Scientist: The target is a DUF309 domain-containing protein from Nautiliaceae: MNEFEKYKQYIINGQYFEAHEVLEEVWQELRKTDDEIQWAYKGLINAAVAMELKKRKRKEEVYKMVWGNFEKYRKFYELSEEIKKTAEFAEKYKPF

The starting nanobody, numbered sequentially like the target, is: QVQLVESGGGLVQAGGSLKVSCAASGRTISTYDMAWFRQAPGKEREFVSGIDDDGRTKYADSVKGRFTISRDNTKNTVSLQMDSLKPEDTAVYYCAAGWGGLEALPYEDAIYYWGQGTQVTVSS

Modelled complex:
């Protein structure tokens, strides 16, 4: 399974912390480059973080703010069909 | 899981300087946004400073120009250099790790890991 398939499987299982970790492992190397795809990863990571914050019963205003970072990077989800579909998947789990 | 241990607290005269440090173990902190909070006796814990995974920084208005946050991902540490200290800076200083970016760091709700704290006392 590639990182996007793992991300989605972790989200299905309610393992949002693990979902963000699997993408962060790849993102750490991407952020050292000028590749715009890094922002797509950061957006998807923030979606999972927002889900985890709600699971931990944190304040709605905070996880809405974090979800806003997922929305901020929306234009980068068009960089590949796989990323686009992953973002559409994550949208179904919007925590508010 | 991340464990955070603060050090470097102590007693210092007003106008003096002090550096507190936070050592992390269990996981690298390179992917976390890091922050310092403080709590004075009888007050709520408040945000002092934060540094995101890109090294961008944020400061509470009360400490701007006097405090400097830095991180060293190779040593897995974050530090707070405190200059021109005032008696109102007296507090327990907590290292914190979270995510959601600099905008979220001032909110304790974005913090996932807390240290035990180190006491800083500034005498007049």
């Amino acid at each position: 399974m590639n990182e996007f398939e793992k991300y989605k499987q972790y989200i299905i299982n309610g393992q949002y912390f693990e979902a963000h970790e699997v993408l962060e492992e790849v993102w750490q190397e991407l952020r050292k480059t000028d590749d715009e795809i890094q922002w797509a990863y950061k957006g998807l990571i923030n979606a999972a973080v927002a889900m985890e914050l709600k699971k931990r019963k944190r304040k709605e205003e905070v996880y809405k703010m974090v979800w806003g970072n997922f929305e901020k990077y929306r234009k980068f989800y068009e960089l590949s069909e796989e990323i686009k579909k992953t973002a559409e998947f994550a949208e179904k789990y919007k925590p508010f | 899981q991340v464990q955070l241990v603060e050090s470097g607290g102590g007693l210092v005269q007003a106008g003096g300087s002090l550096k507190v440090s936070c050592a992390a173990s269990g996981r690298t902190i390179s992917t976390y946004d890091m922050a310092w909070f403080r709590q004075a006796p009888g007050k709520e814990r408040e945000f002092v400073s934060g540094i995101d995974d890109d090294g961008r920084t944020k400061y509470a208005d009360s400490v701007k120009g006097r405090f400097t946050i830095s991180r060293d991902n190779t040593k897995n540490t974050v530090s707070l250099q405190m200059d021109s200290l005032k008696p109102e800076d007296t507090a327990v200083y907590y290292c914190a790790a979270g995510w959601g970016g600099l905008e979220a760091l001032p909110y304790e709700d974005a913090i996932y890991y807390w240290g035990q704290g180190t006491q800083v006392t500034v005498s007049s």

Colleague: All structures and binding outcomes here are computed, and none comes from an assay.

Scientist: In the first trial, is the target predicted to be bound less tightly after p.Pro106Lys in the binder?

Colleague: No, about equally tightly, so the starting sequence remains the working design. Neither proline nor lysine at this CDR3 position holds a steady contact. Elsewhere, binder Arg27 and Thr28 gain packing against target Glu21 and Gln28, without evident benefit.

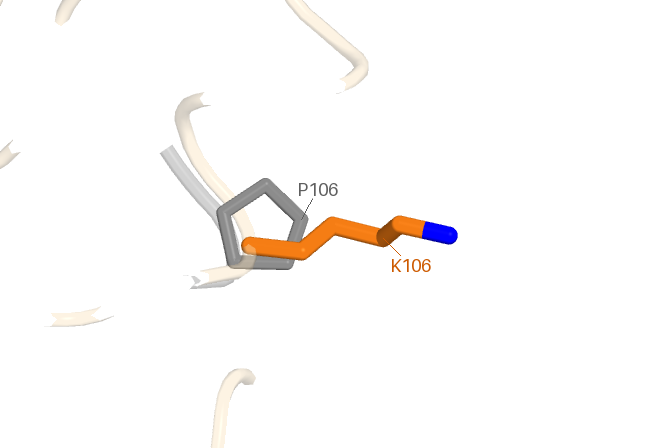
Close-up of p.Pro106Lys with no target residue near enough to draw; in all close-ups, old side chains are gray, new ones orange and target residues blue. Here and below, any dashes link polar atoms that lie close in one sampled model; the text counts only contacts that most of the models share.

Scientist: After p.Arg27Lys + p.Tyr107Gly, does predicted binding go down?

Colleague: Yes, it goes down. In CDR1, binder Arg27 forms a salt bridge with target Glu21, while CDR3's Tyr107 rests against target Val62 and Met65. Lysine keeps the charge, but glycine removes the ring. The variant cannot be placed reliably, and either mutation could be responsible.

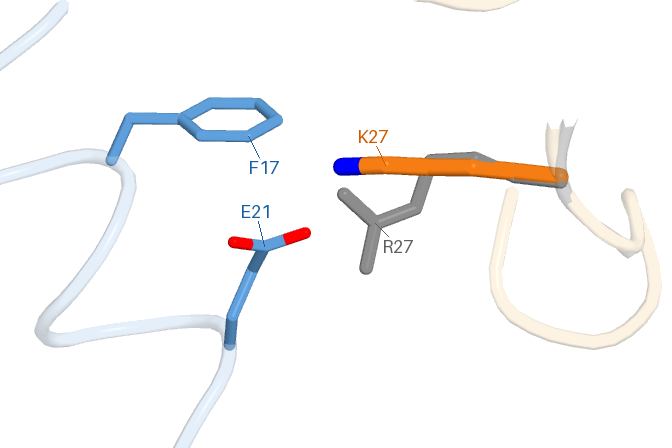
The p.Arg27Lys site laid onto the earlier pose, with target Phe17 and Glu21.

Scientist: Is p.Ala104Phe expected to outperform the working design?

Colleague: No, it underperforms. Binder Ala104 in CDR3 only grazes target Met65. A large ring may not fit there, though the variant's position is too uncertain to tell.

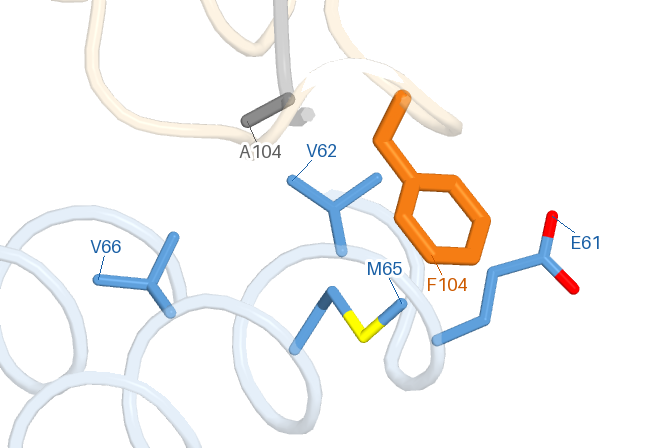
Close-up of p.Ala104Phe with target Glu61, Val62, Met65 and Val66.

Scientist: Will the modelled grip be looser after p.Ala104Asp?

Colleague: Yes, looser, and again without a dependable pose. Since both a ring and a charge lose, I infer that this spot beside target Met65 suits something small and nonpolar.

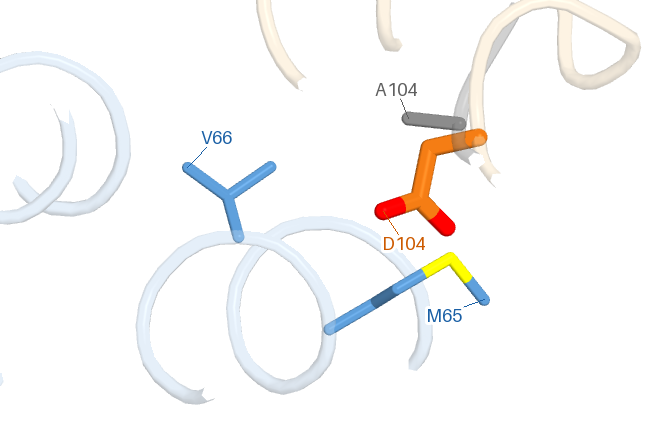
The p.Ala104Asp variant laid onto the earlier pose, with target Met65 and Val66.

Scientist: Does computed binding drop with p.Glu103Pro?

Colleague: Yes, it drops. Binder Glu103 merely brushes target Met65, and no trustworthy arrangement emerges with proline. Proline restricts the backbone and lacks an amide hydrogen, so it may disturb CDR3's shape.

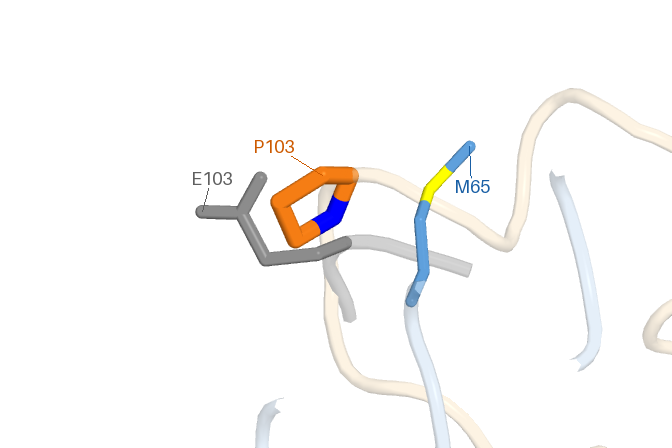
Close-up of p.Glu103Pro with target Met65.

Scientist: Would you say p.Ile111Leu beats the working design in the predictions?

Colleague: No, it is on par and is not kept. The backbone of binder Ile111 in CDR3 hydrogen-bonds to target Arg58, whereas leucine makes no lasting contact. That bond appears dispensable here.

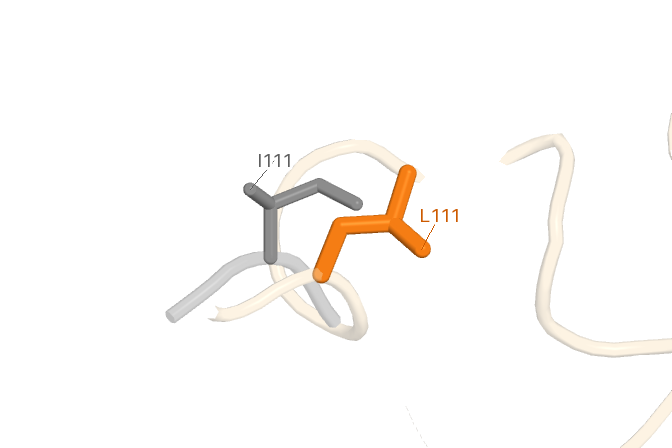
Close-up of p.Ile111Leu, with no target residue near enough to draw.

Scientist: Is the target predicted to be held less tightly after p.Asp54Gly + p.Tyr112Phe?

Colleague: No, far more tightly, and this becomes the working design. In CDR2, binder Asp54 gives up its salt bridge with target Arg31, which glycine hardly reaches. In CDR3, Tyr112 lies against target Phe17 and Arg56 and hydrogen-bonds to the latter. Phenylalanine loses that bond and settles against target Glu52, Leu53 and Arg56. A ring without the hydroxyl may suit this partly nonpolar patch, or glycine may relax CDR2, but neither mutation is tried alone.

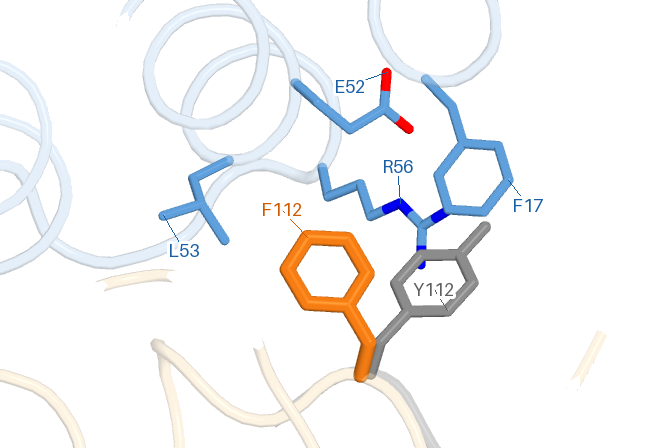
Close-up of p.Tyr112Phe with target Phe17, Glu52, Leu53 and Arg56.

Scientist: With p.Tyr107His + p.Ala110Gly, does predicted binding go down?

Colleague: Yes, sharply, leaving no credible pose. Binder Tyr107 covers target Val62 and Met65, and nearby Ala110 lightly touches target Leu53, Arg58 and Val62. Histidine is smaller and more polar, and glycine loosens a loop, so either could undermine this hydrophobic contact.

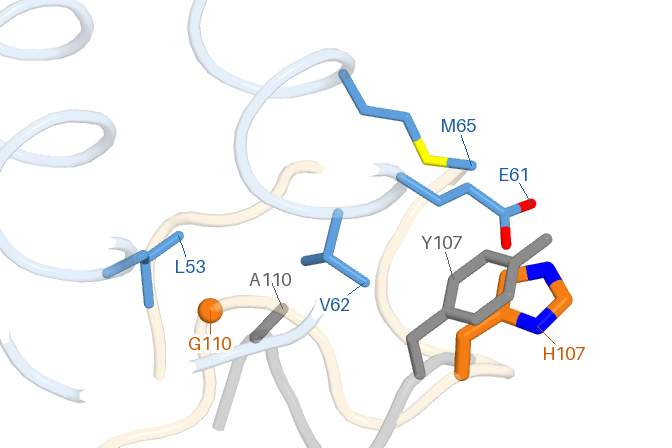
The p.Tyr107His + p.Ala110Gly variant laid onto the earlier pose, with target Leu53, Glu61, Val62 and Met65.

Scientist: Does p.Thr31Gly outperform the working design in modelled binding?

Colleague: No, it falls far short. Binder Thr31 in CDR1 hydrogen-bonds to target Glu24 and nestles against Glu24, Trp27 and Gln28. Glycine only skims those residues and target Arg31. Threonine's hydroxyl and methyl seem well matched to this mixed polar and aromatic surface.

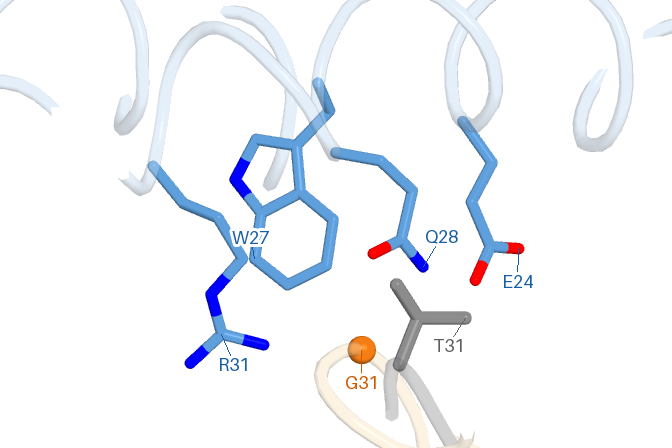
Close-up of p.Thr31Gly with target Glu24, Trp27, Gln28 and Arg31.

Scientist: On the present working design, is binding expected to be weaker after p.Pro106Lys?

Colleague: Yes, weaker, although it was neutral earlier. Neither residue steadily engages the target, so the contacts don't explain the difference.

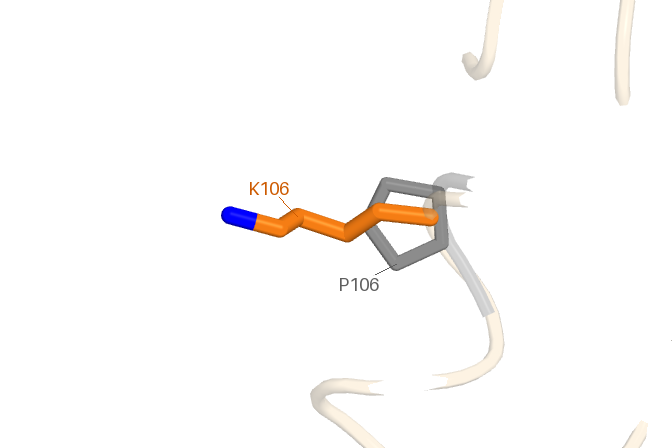
Close-up of p.Pro106Lys, with no target residue near enough to draw.

Scientist: Does computed binding decline after p.Asp109Ser?

Colleague: Yes, steeply. Binder Asp109 in CDR3 sits against target Arg58, Lys59 and Val62, with hydrogen bonds from its own backbone to Arg58 and to the backbone of Lys59. Serine keeps the Arg58 and Val62 contacts but loses Lys59. This basic loop probably favors aspartate's reach and negative charge.

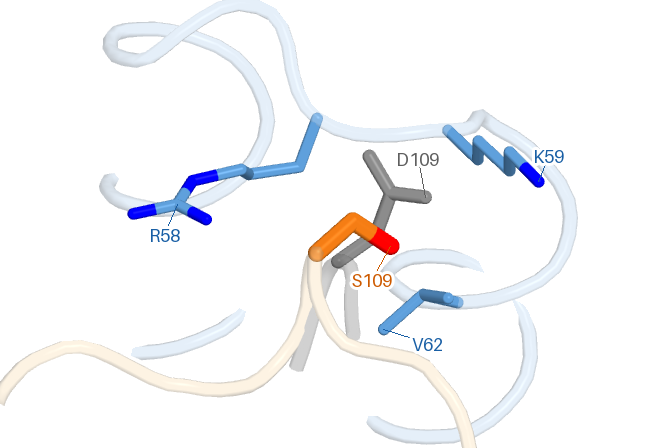
Close-up of p.Asp109Ser with target Arg58, Lys59 and Val62.

Scientist: Is it fair to say p.Asp53Gly is predicted to outdo the working design?

Colleague: No, it does far worse. Binder Asp53 in CDR2 forms salt bridges with target Arg31 and Lys42, leans on Trp27 and Arg31, and hydrogen-bonds to Arg31 through its backbone. Glycine retains none of this, suggesting that the carboxylate anchors the loop at this positive patch.

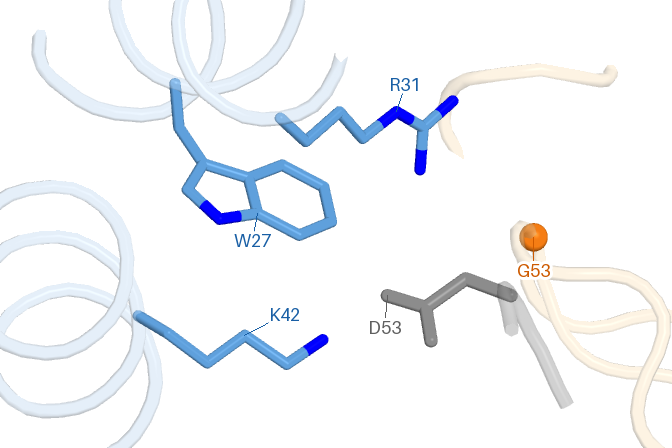
Close-up of p.Asp53Gly with target Trp27, Arg31 and Lys42.

Scientist: Will the modelled hold be looser after p.Gly101Arg + p.Tyr113Phe?

Colleague: Yes, much looser. In CDR3, binder Gly101 just reaches target Asn69, and Tyr113 grazes target Phe17. Arginine adds bulk and charge, while phenylalanine removes a hydroxyl. The variant has no reliable placement, and their effects cannot be separated.

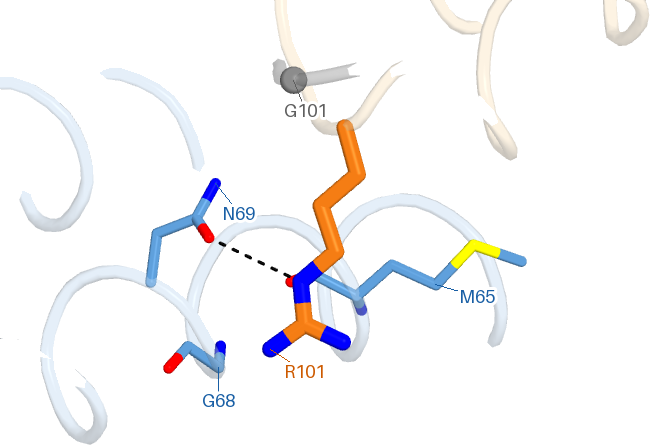
Close-up of p.Gly101Arg with target Met65, Gly68 and Asn69.

Scientist: After p.Gly98Ser, does predicted binding go down?

Colleague: No, it goes up, and the mutation joins the working design. Neither residue at this CDR3 position has a steady target contact. Serine might stiffen the loop next to binder Trp99, which does meet the target, but that is conjecture.

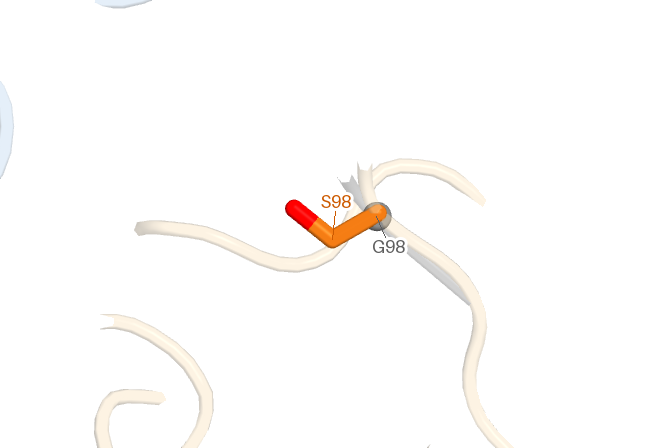
Close-up of p.Gly98Ser, with no target residue near enough to draw.

Scientist: Is p.Gly101Leu expected to outperform this working design?

Colleague: No, it underperforms by a wide margin. Where glycine only brushes target Asn69, leucine presses against Met65, Val66 and Asn69, and binder Gly100 gains a backbone hydrogen bond to target Asn46. However, binder Trp99 loses its hydrogen bond to target Glu24, and binder Phe112 loses a contact it has with target Phe17 in the working design. The added bulk may displace the loop, outweighing even the separation of binder Arg56 from like-charged target Lys72.

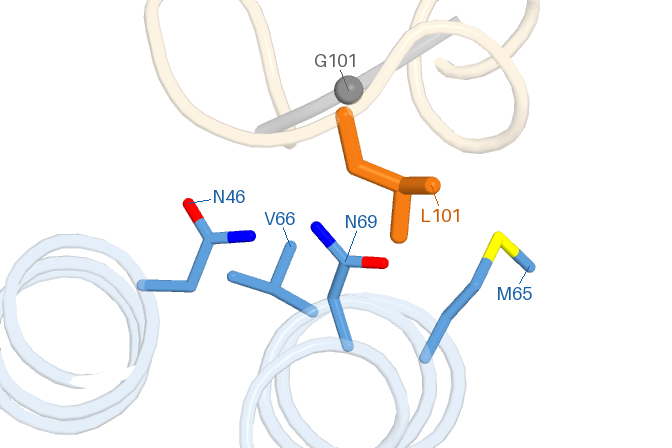
Close-up of p.Gly101Leu with target Asn46, Met65, Val66 and Asn69.

Scientist: Is the target predicted to be bound less tightly after p.Tyr32Met?

Colleague: No, more tightly, so this is carried forward too. Neither side chain at this CDR1 position keeps contact with the target, leaving the gain unexplained at the interface.

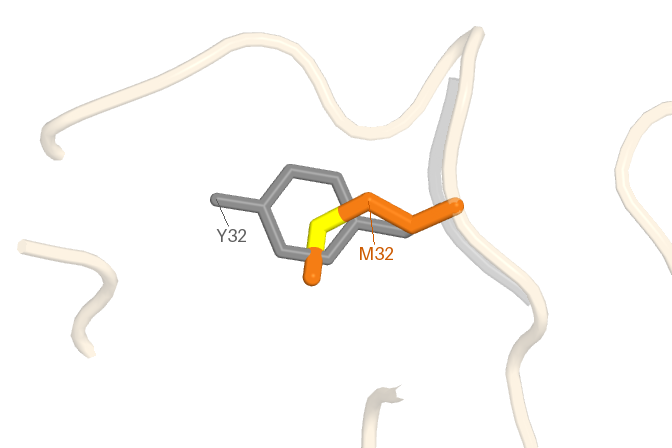
Close-up of p.Tyr32Met, with no target residue near enough to draw.

Scientist: With Met32 in the binder, does computed binding fall after p.Gly101Leu?

Colleague: Yes, again by a lot. Leucine meets target Val66 and Asn69, and binder Gly100 again bonds to target Asn46. The earlier contact losses don't recur, so they cannot be the whole explanation. All the variants at this position fit the inference that the loop needs glycine's small size or backbone freedom.

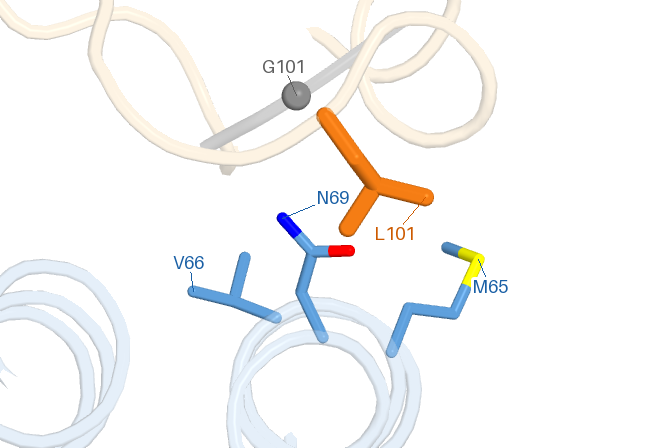
Close-up of p.Gly101Leu with target Met65, Val66 and Asn69.

Scientist: Which design comes out best overall?

Colleague: The one carrying p.Tyr32Met + p.Asp54Gly + p.Gly98Ser + p.Tyr112Phe, with far better predicted binding than the start and a confidently modelled interface. Its sequence is: QVQLVESGGGLVQAGGSLKVSCAASGRTISTMDMAWFRQAPGKEREFVSGIDDGGRTKYADSVKGRFTISRDNTKNTVSLQMDSLKPEDTAVYYCAASWGGLEALPYEDAIFYWGQGTQVTVSS

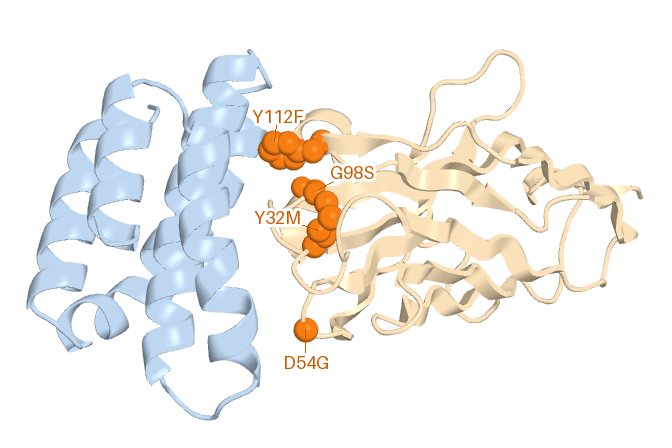
The final complex, with the target pale blue, the binder pale orange and side chains that differ from the start as orange spheres.

Scientist: What does this target want from a binder?

Colleague: The predictions favor aspartates at binder position 53, facing target Arg31 and Lys42, and at 109, facing the target's Arg58–Lys59 loop. They also favor threonine at 31, bonding to target Glu24. Shrinking any of these is very costly.

Aromatic rings cover the nonpolar surfaces: binder Trp99 against target Phe17, His20, Glu24 and Val49, Tyr107 against Val62 and Met65, and Phe112 against Phe17, Val49, Glu52, Leu53 and Arg56. Binder Arg27 pairs with target Glu21. None of these is tested by a lone mutation, and Phe112 shares its gain with Gly54. Binder Ser98 and Met32 are favored without steady contacts.

The predictions argue against bulk at binder Gly101, a large or acidic side chain at Ala104, proline at 103 and, in the improved design, lysine at 106. Extra contacts alone do not ensure better predicted binding to this target.